# Substitutions in a minibinder against a HicB family protein

The target was a HicB family protein from Actinomycetes.

Target sequence: MTYSVHVTREGDAWLADVPAVAGAHTFAHSLAGLAKSVREVIILMDDLPDDADVELDFHYDVDDESVLDAERLRRMREEIERQEAELVSETGRVASALSRKYSVRDTAAMLGVTAGRVSQLANAGK

Starting binder sequence: GKRETLKFKSILEAVIYIRKNHKITKRKDKKIHYANFLKAKNKEGKDVDIAVFPFGDEIVVIIEQ

Predicted structure:
Amino acid sequence: MTYSVHVTREGDAWLADVPAVAGAHTFAHSLAGLAKSVREVIILMDDLPDDADVELDFHYDVDDESVLDAERLRRMREEIERQEAELVSETGRVASALSRKYSVRDTAAMLGVTAGRVSQLANAGK
Amino acid sequence: GKRETLKFKSILEAVIYIRKNHKITKRKDKKIHYANFLKAKNKEGKDVDIAVFPFGDEIVVIIEQ
Repeated sequence: MTYSVHVTREGDAWLADVPAVAGAHTFAHSLAGLAKSVREVIILMDDLPDDADVELDFHYDVDDESVLDAERLRRMREEIERQEAELVSETGRVASALSRKYSVRDTAAMLGVTAGRVSQLANAGK
Repeated sequence: GKRETLKFKSILEAVIYIRKNHKITKRKDKKIHYANFLKAKNKEGKDVDIAVFPFGDEIVVIIEQ
């Protein structure tokens, strides 16, 4: 399960609150230390098993334009990765459907990929 | 009442200790000094208040009956 984490900065400390988990907050002097502490606080405050796989999604609320820019770029990278995975999946589905009706070469031309790519994507869905 | 102060190297070690020795009954929605606050029953069945917070390189647990 992925938890959103609201991250602020005060002095040389990173502060975290977990909106989905009432009373869950902590701080650390590094973001790596913060991530560790937040996962463990969630285990305590959301009553999870000691070995729970807790995933975090940091949302920065700091008065530093460069930090906000870095967050924006990370989000953009994540969205591109998501879109690439969806494109691969959908291309395979559509390549399979087209290949039942048209040649591999015509299917490739319609999708804008190579004929070899059509065969690869259509067979991966089997 | 009684007050215990314990120190751990991590929050998880504190969690394991608390769960072994207490039954947590409430997790408080309280934002003081970035501490996490609990109500629990000790092994004798008595109510205690527990606070867990970072201090320096350690995790401090305060248990108050």

Binding was never measured; every structure and outcome described here is a computational prediction.

## Leu38Val

Leu38, on the binder's third strand, rested against Leu44 and Met45 in a target helix. Relative to the starting design, which served as the baseline, Leu38Val was predicted to bind far worse. The variant could not be placed reliably on the target. Valine is still hydrophobic, but it is shorter and may not have reached that patch.

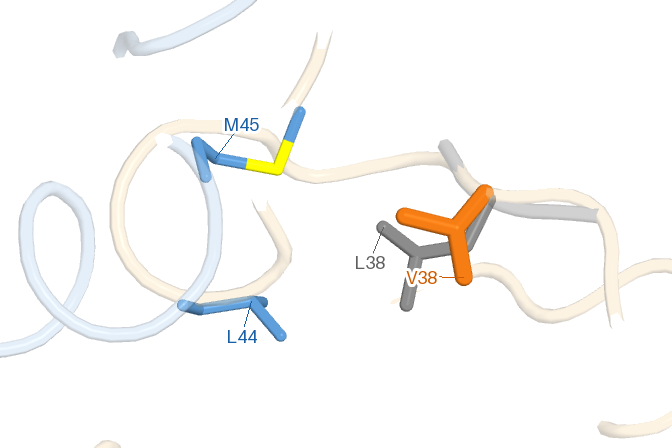
Leu38Val superposed on the baseline pose, with the old side chain in gray, the new one in orange, and target residues Leu44 and Met45 in blue. Only one of the repeated predictions is pictured each time, with dashes for its possible hydrogen bonds; only those that persist from model to model count as bonds in the text.

## Arg27Leu

From the binder's second strand, Arg27 hydrogen-bonded to the backbone of target Leu44, lay against Met45 and Asp47, and formed a salt bridge with that aspartate. As a variant of the baseline, Arg27Leu was a much weaker binder in the prediction. No well-defined complex emerged, plausibly because a leucine side chain offers neither the charge nor the hydrogen-bond donors.

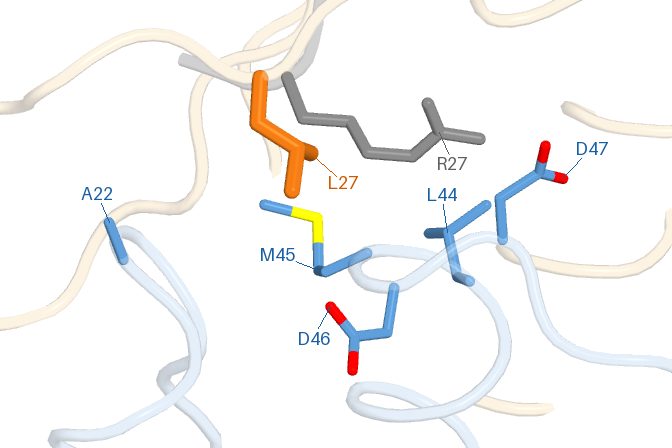
Arg27Leu with target residues Ala22, Leu44, Met45, Asp46 and Asp47.

## Lys31Ile

Lys31 sat in a binder loop, leaning on target His25. Lys31Ile rendered the binder far less potent in its predicted binding, and its position on the target became uncertain. A short, β-branched hydrocarbon was probably a poor replacement for a long, flexible side chain with a charged tip.

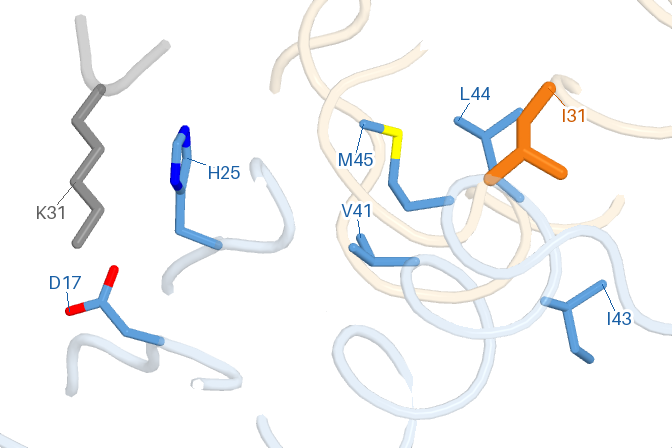
Lys31Ile overlaid on the baseline pose, with target residues including Asp17 and His25.

## Leu12Gly

Leu12, in the binder's first helix, touched target Glu40 and Asp50 and made a backbone hydrogen bond to Glu40. Compared with the baseline, Leu12Gly was expected to bind much worse. The model gave no trustworthy arrangement of the two chains. Glycine removes the side chain and tends to destabilize helices, and either effect could have mattered.

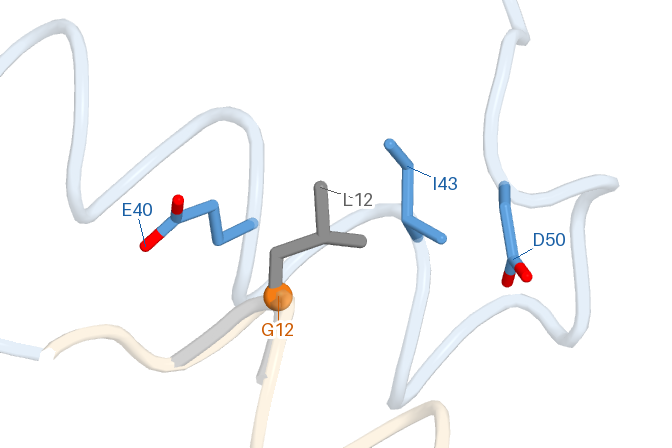
Leu12Gly with target residues Glu40, Ile43 and Asp50.

## Val52Asn

Val52, on the binder's fourth strand, only grazed target Leu44. The Val52Asn variant was computed to be a far weaker binder than the baseline, with no dependable binding mode. So slight a contact hardly explains the loss, although a polar asparagine may have disturbed the binder's own sheet, where valine is naturally at home.

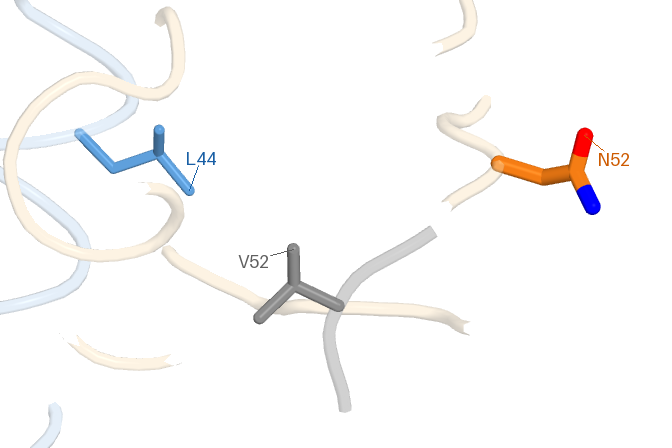
Val52Asn superposed on the baseline pose, beside target Leu44.

## Ile24Trp

Ile24, on the binder's second strand, also lay just within reach of target Leu44. Ile24Trp made the binder much less potent at binding, as modelled, and left its placement unresolved. There was little contact to lose, so I suspect the bulky indole crowded either the interface or the binder's own fold.

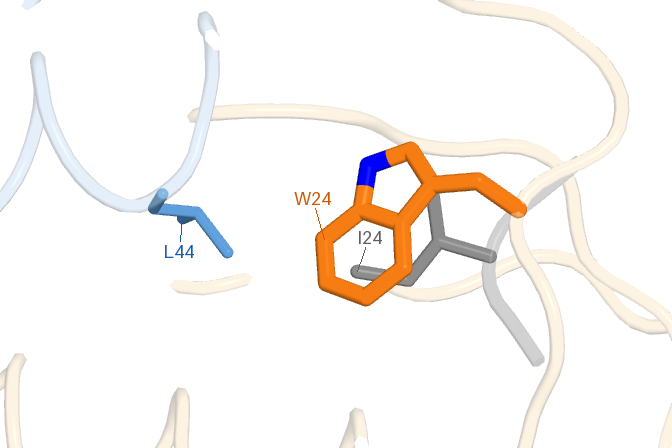
Ile24Trp beside target Leu44.

## Tyr34Thr

The binder's loop residue Tyr34 spread across Leu15, His25, Thr26 and Phe27 on the target's strands. Relative to the baseline, Tyr34Thr was predicted to bind far worse. The complex was too uncertain to read new contacts from. Threonine keeps a hydroxyl but has no flat ring, which was probably what this surface needed.

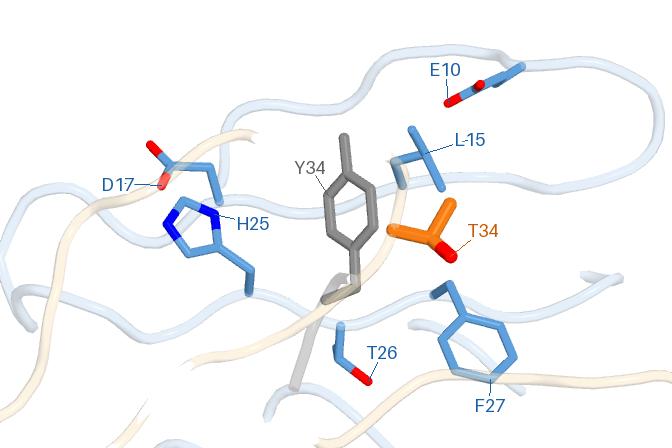
Tyr34Thr with target residues including Leu15, His25, Thr26 and Phe27.

## Arg19Ile

Arg19 reached from the binder's first helix to form salt bridges with target Asp47 and Asp50 and hydrogen bonds to the target backbone at Ile43 and Leu48. Arg19Ile was a much weaker predicted binder than the baseline and found no convincing position. Isoleucine can make none of these polar interactions, so the acidic target loop presumably lost an anchor.

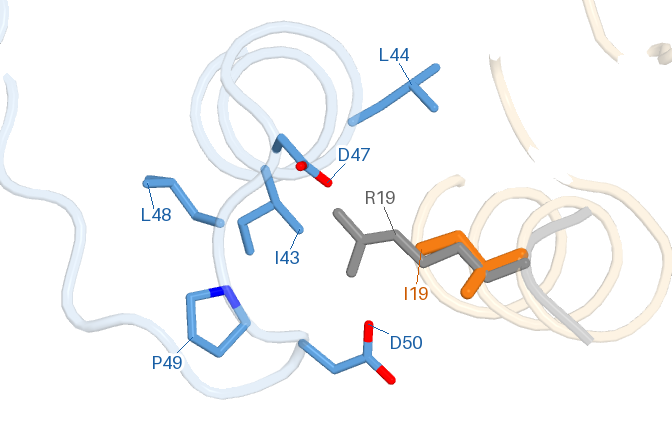
Arg19Ile overlaid on the baseline pose, with target residues including Ile43, Asp47, Leu48 and Asp50.

## Arg27Met

This substitution returned to binder Arg27, which paired with target Asp47, touched Met45 and bonded to the Leu44 backbone. Arg27Met left the binder far less potent in computed binding, again without a reliable complex. Methionine is longer and more flexible than leucine, so their shared result suggested that the charged guanidinium group was the important feature.

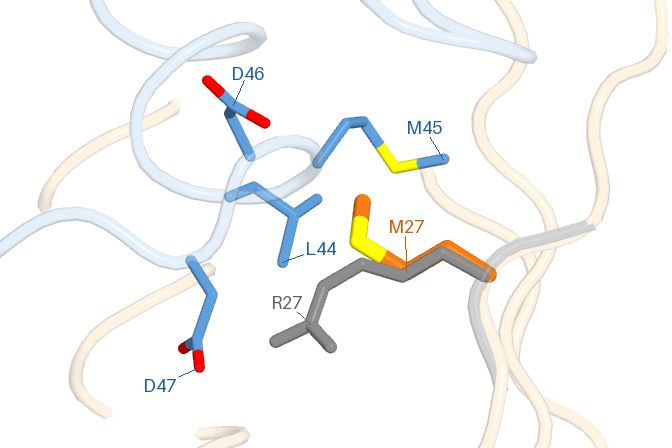
Arg27Met superposed on the baseline pose, with target residues Leu44, Met45, Asp46 and Asp47.

## Pro54Leu

Pro54, on the binder's fourth strand, sat against target Phe27. Pro54Leu was expected to bind much worse than the baseline, and its orientation on the target was poorly determined. Proline rings pack well against aromatic side chains and restrain the backbone; the larger, freer leucine may have given up both advantages.

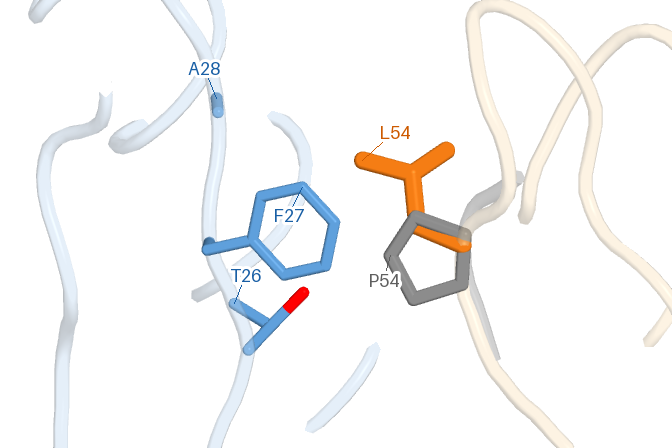
Pro54Leu overlaid on the baseline pose, with target residues Thr26, Phe27 and Ala28.

## Ile11Phe

Ile11, in the binder's first helix, nestled against Ser37, Glu40 and Val41 of the target helix, with a backbone hydrogen bond to Glu40. As a variant of the baseline, Ile11Phe was modelled as a far weaker binder. It had no credible docking geometry, perhaps because a rigid phenyl ring was too large for the space between the helices.

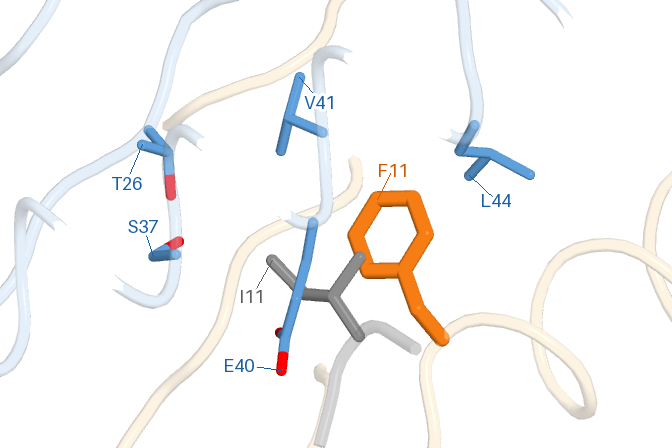
Ile11Phe with target residues Thr26, Ser37, Glu40, Val41 and Leu44.

## Asn36Gly

Asn36, on the binder's third strand, hydrogen-bonded to the backbone of target His25 while touching target Val41 and Met45. Asn36Gly sharply reduced the predicted binding potency, and the model could not settle on an interface. The asparagine had spanned a strand and a helix of the target, and losing that link was a likely cause.

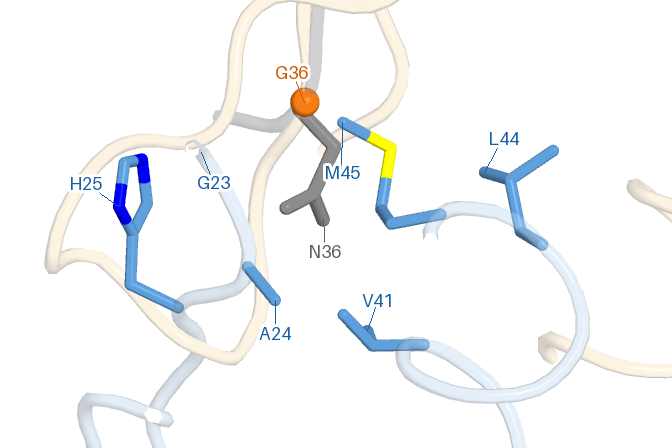
Asn36Gly superposed on the baseline pose, with target residues including His25, Val41 and Met45.

## Leu12Phe

Here the binder's helical Leu12, which lay against target Glu40 and Asp50, became an aromatic residue. Relative to the baseline, Leu12Phe was predicted to bind far worse, with no secure placement. Taken with the glycine variant, this suggested a preference for a medium-sized aliphatic side chain.

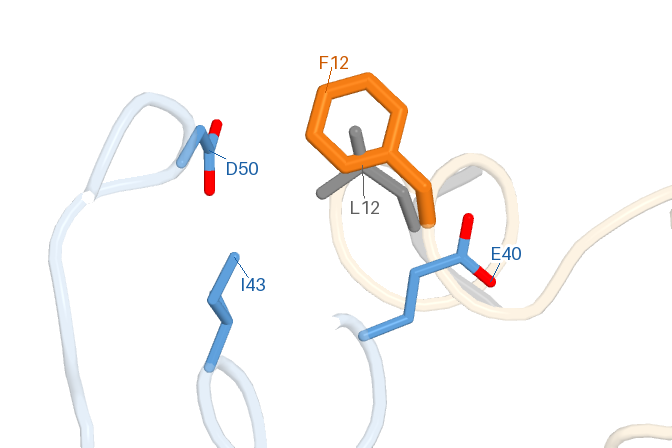
Leu12Phe with target residues Glu40, Ile43 and Asp50.

## Asp29Trp

Asp29, in a binder loop, touched target Ala22 and hydrogen-bonded to the backbone of target Gly23. The Asp29Trp variant was computed to be a much weaker binder than the baseline. Its contacts could not be assigned with confidence, but tryptophan may simply have been too bulky where the two loops met.

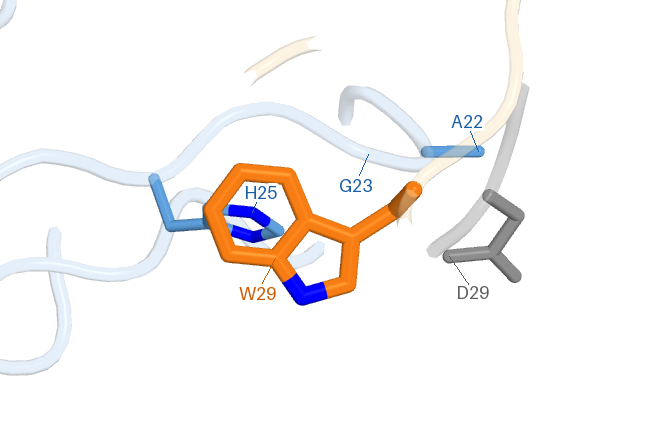
Asp29Trp overlaid on the baseline pose, with target residues Ala22, Gly23 and His25.

## Lys31Arg

The baseline was still the starting design, whose loop residue Lys31 contacted only target His25. Lys31Arg rendered the binder far more potent in its predicted binding. The arginine kept the His25 contact and added a salt bridge to target Asp17. Its longer reach and broad guanidinium group probably allowed a pairing that lysine had missed and isoleucine could not make. This variant became the baseline.

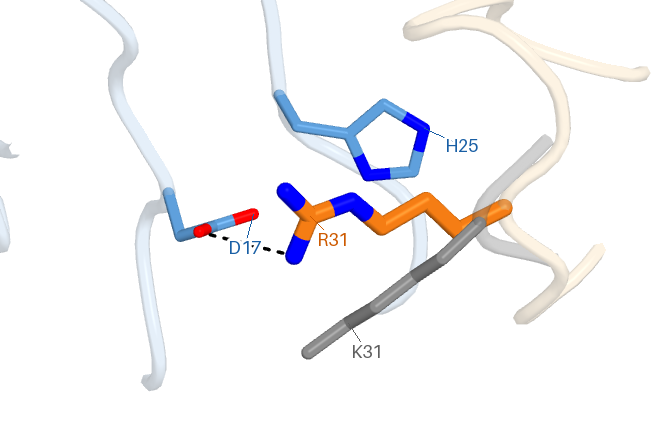
Lys31Arg with target residues Asp17 and His25.

## Phe37Trp

Phe37, on the binder's third strand, made only glancing contact with target Met45. Relative to the baseline carrying Arg31, Phe37Trp was predicted to bind better.

The tryptophan likewise only brushed Met45. Elsewhere, binder Tyr34 gained a hydrogen bond to the backbone of target Ala16, while binder Asp29 lost its bond to target Gly23. The local contacts did not explain the gain, though the larger ring may have shifted how the neighboring binder loop sat. The substitution was carried forward alongside Lys31Arg.

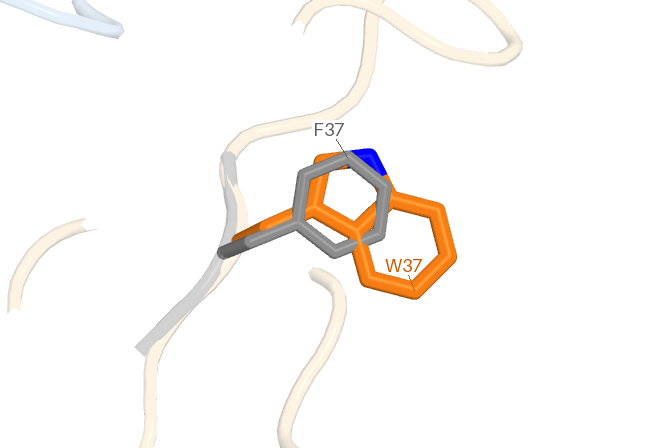
Phe37Trp, with no target residue near enough to be drawn.

## Tyr34His

Binder Tyr34 now covered target Leu15, His25, Thr26 and Phe27 and also bonded to the Ala16 backbone. As a variant of the doubly substituted baseline, Tyr34His was predicted to be about as effective a binder.

The histidine retained only the contact with target Phe27, and the hydrogen bond from binder Asp29 to target Gly23 returned. An aromatic ring against Phe27 may have been enough, which would fit the large loss with threonine. However, threonine had been tested in the starting design, and the newer baseline could have been more forgiving. Tyr34 was retained.

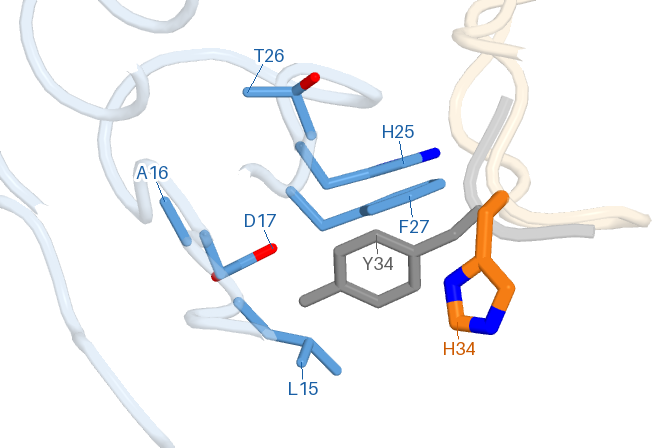
Tyr34His with target residues Leu15, Ala16, Asp17, His25, Thr26 and Phe27.

## The final design and the target's preferences

The best design combined Lys31Arg and Phe37Trp. It was predicted to bind far better than the starting design, and its interface was modelled with confidence.

Final binder sequence: GKRETLKFKSILEAVIYIRKNHKITKRKDKRIHYANWLKAKNKEGKDVDIAVFPFGDEIVVIIEQ

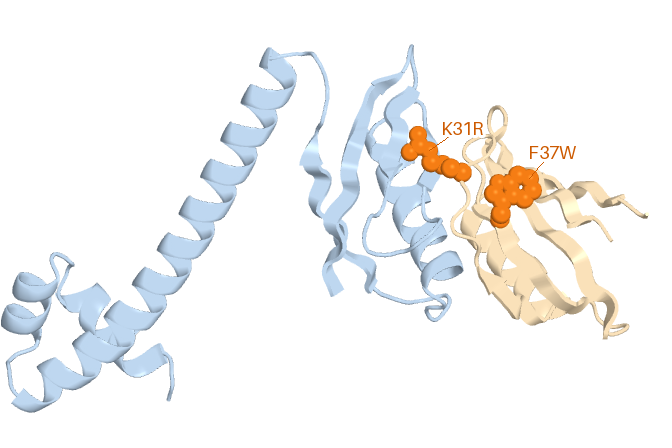
The final complex, with the target in pale blue, the binder in pale orange, and the Lys31Arg and Phe37Trp side chains as orange spheres.

The predictions favored a binder that met the target's aspartates with arginines: Arg19 for Asp47 and Asp50, Arg27 for Asp47, and Arg31 for Asp17. Every hydrophobic replacement tried at these positions was costly, and at position 31 even lysine fell well short of arginine.

Against the target helix, they favored aliphatic binder residues of fitting size, with Ile11 and Leu12 around target Glu40 and Leu38 on target Leu44 and Met45. Binder Val15 also touched Leu44 but was never varied. Along the target's strands, His25 was hydrogen-bonded by the binder backbone at Lys30 and Ala35 and by binder Asn36, which in the final design also bonded to the target Gly23 backbone. Target Phe27 was well served by binder Pro54 and by a ring, tyrosine or histidine, at position 34. Tryptophan was preferred to phenylalanine at binder position 37, perhaps indirectly.

All the large losses arose in the starting design, even at positions with little target contact, so that design may have been easy to unsettle. With that reservation, the predictions favored keeping the arginines and the close packing. They argued against trimming binder positions 12, 36 or 38, removing the ring at 34, putting a polar residue at 52, or adding bulk at 11, 12, 24, 29 or 54.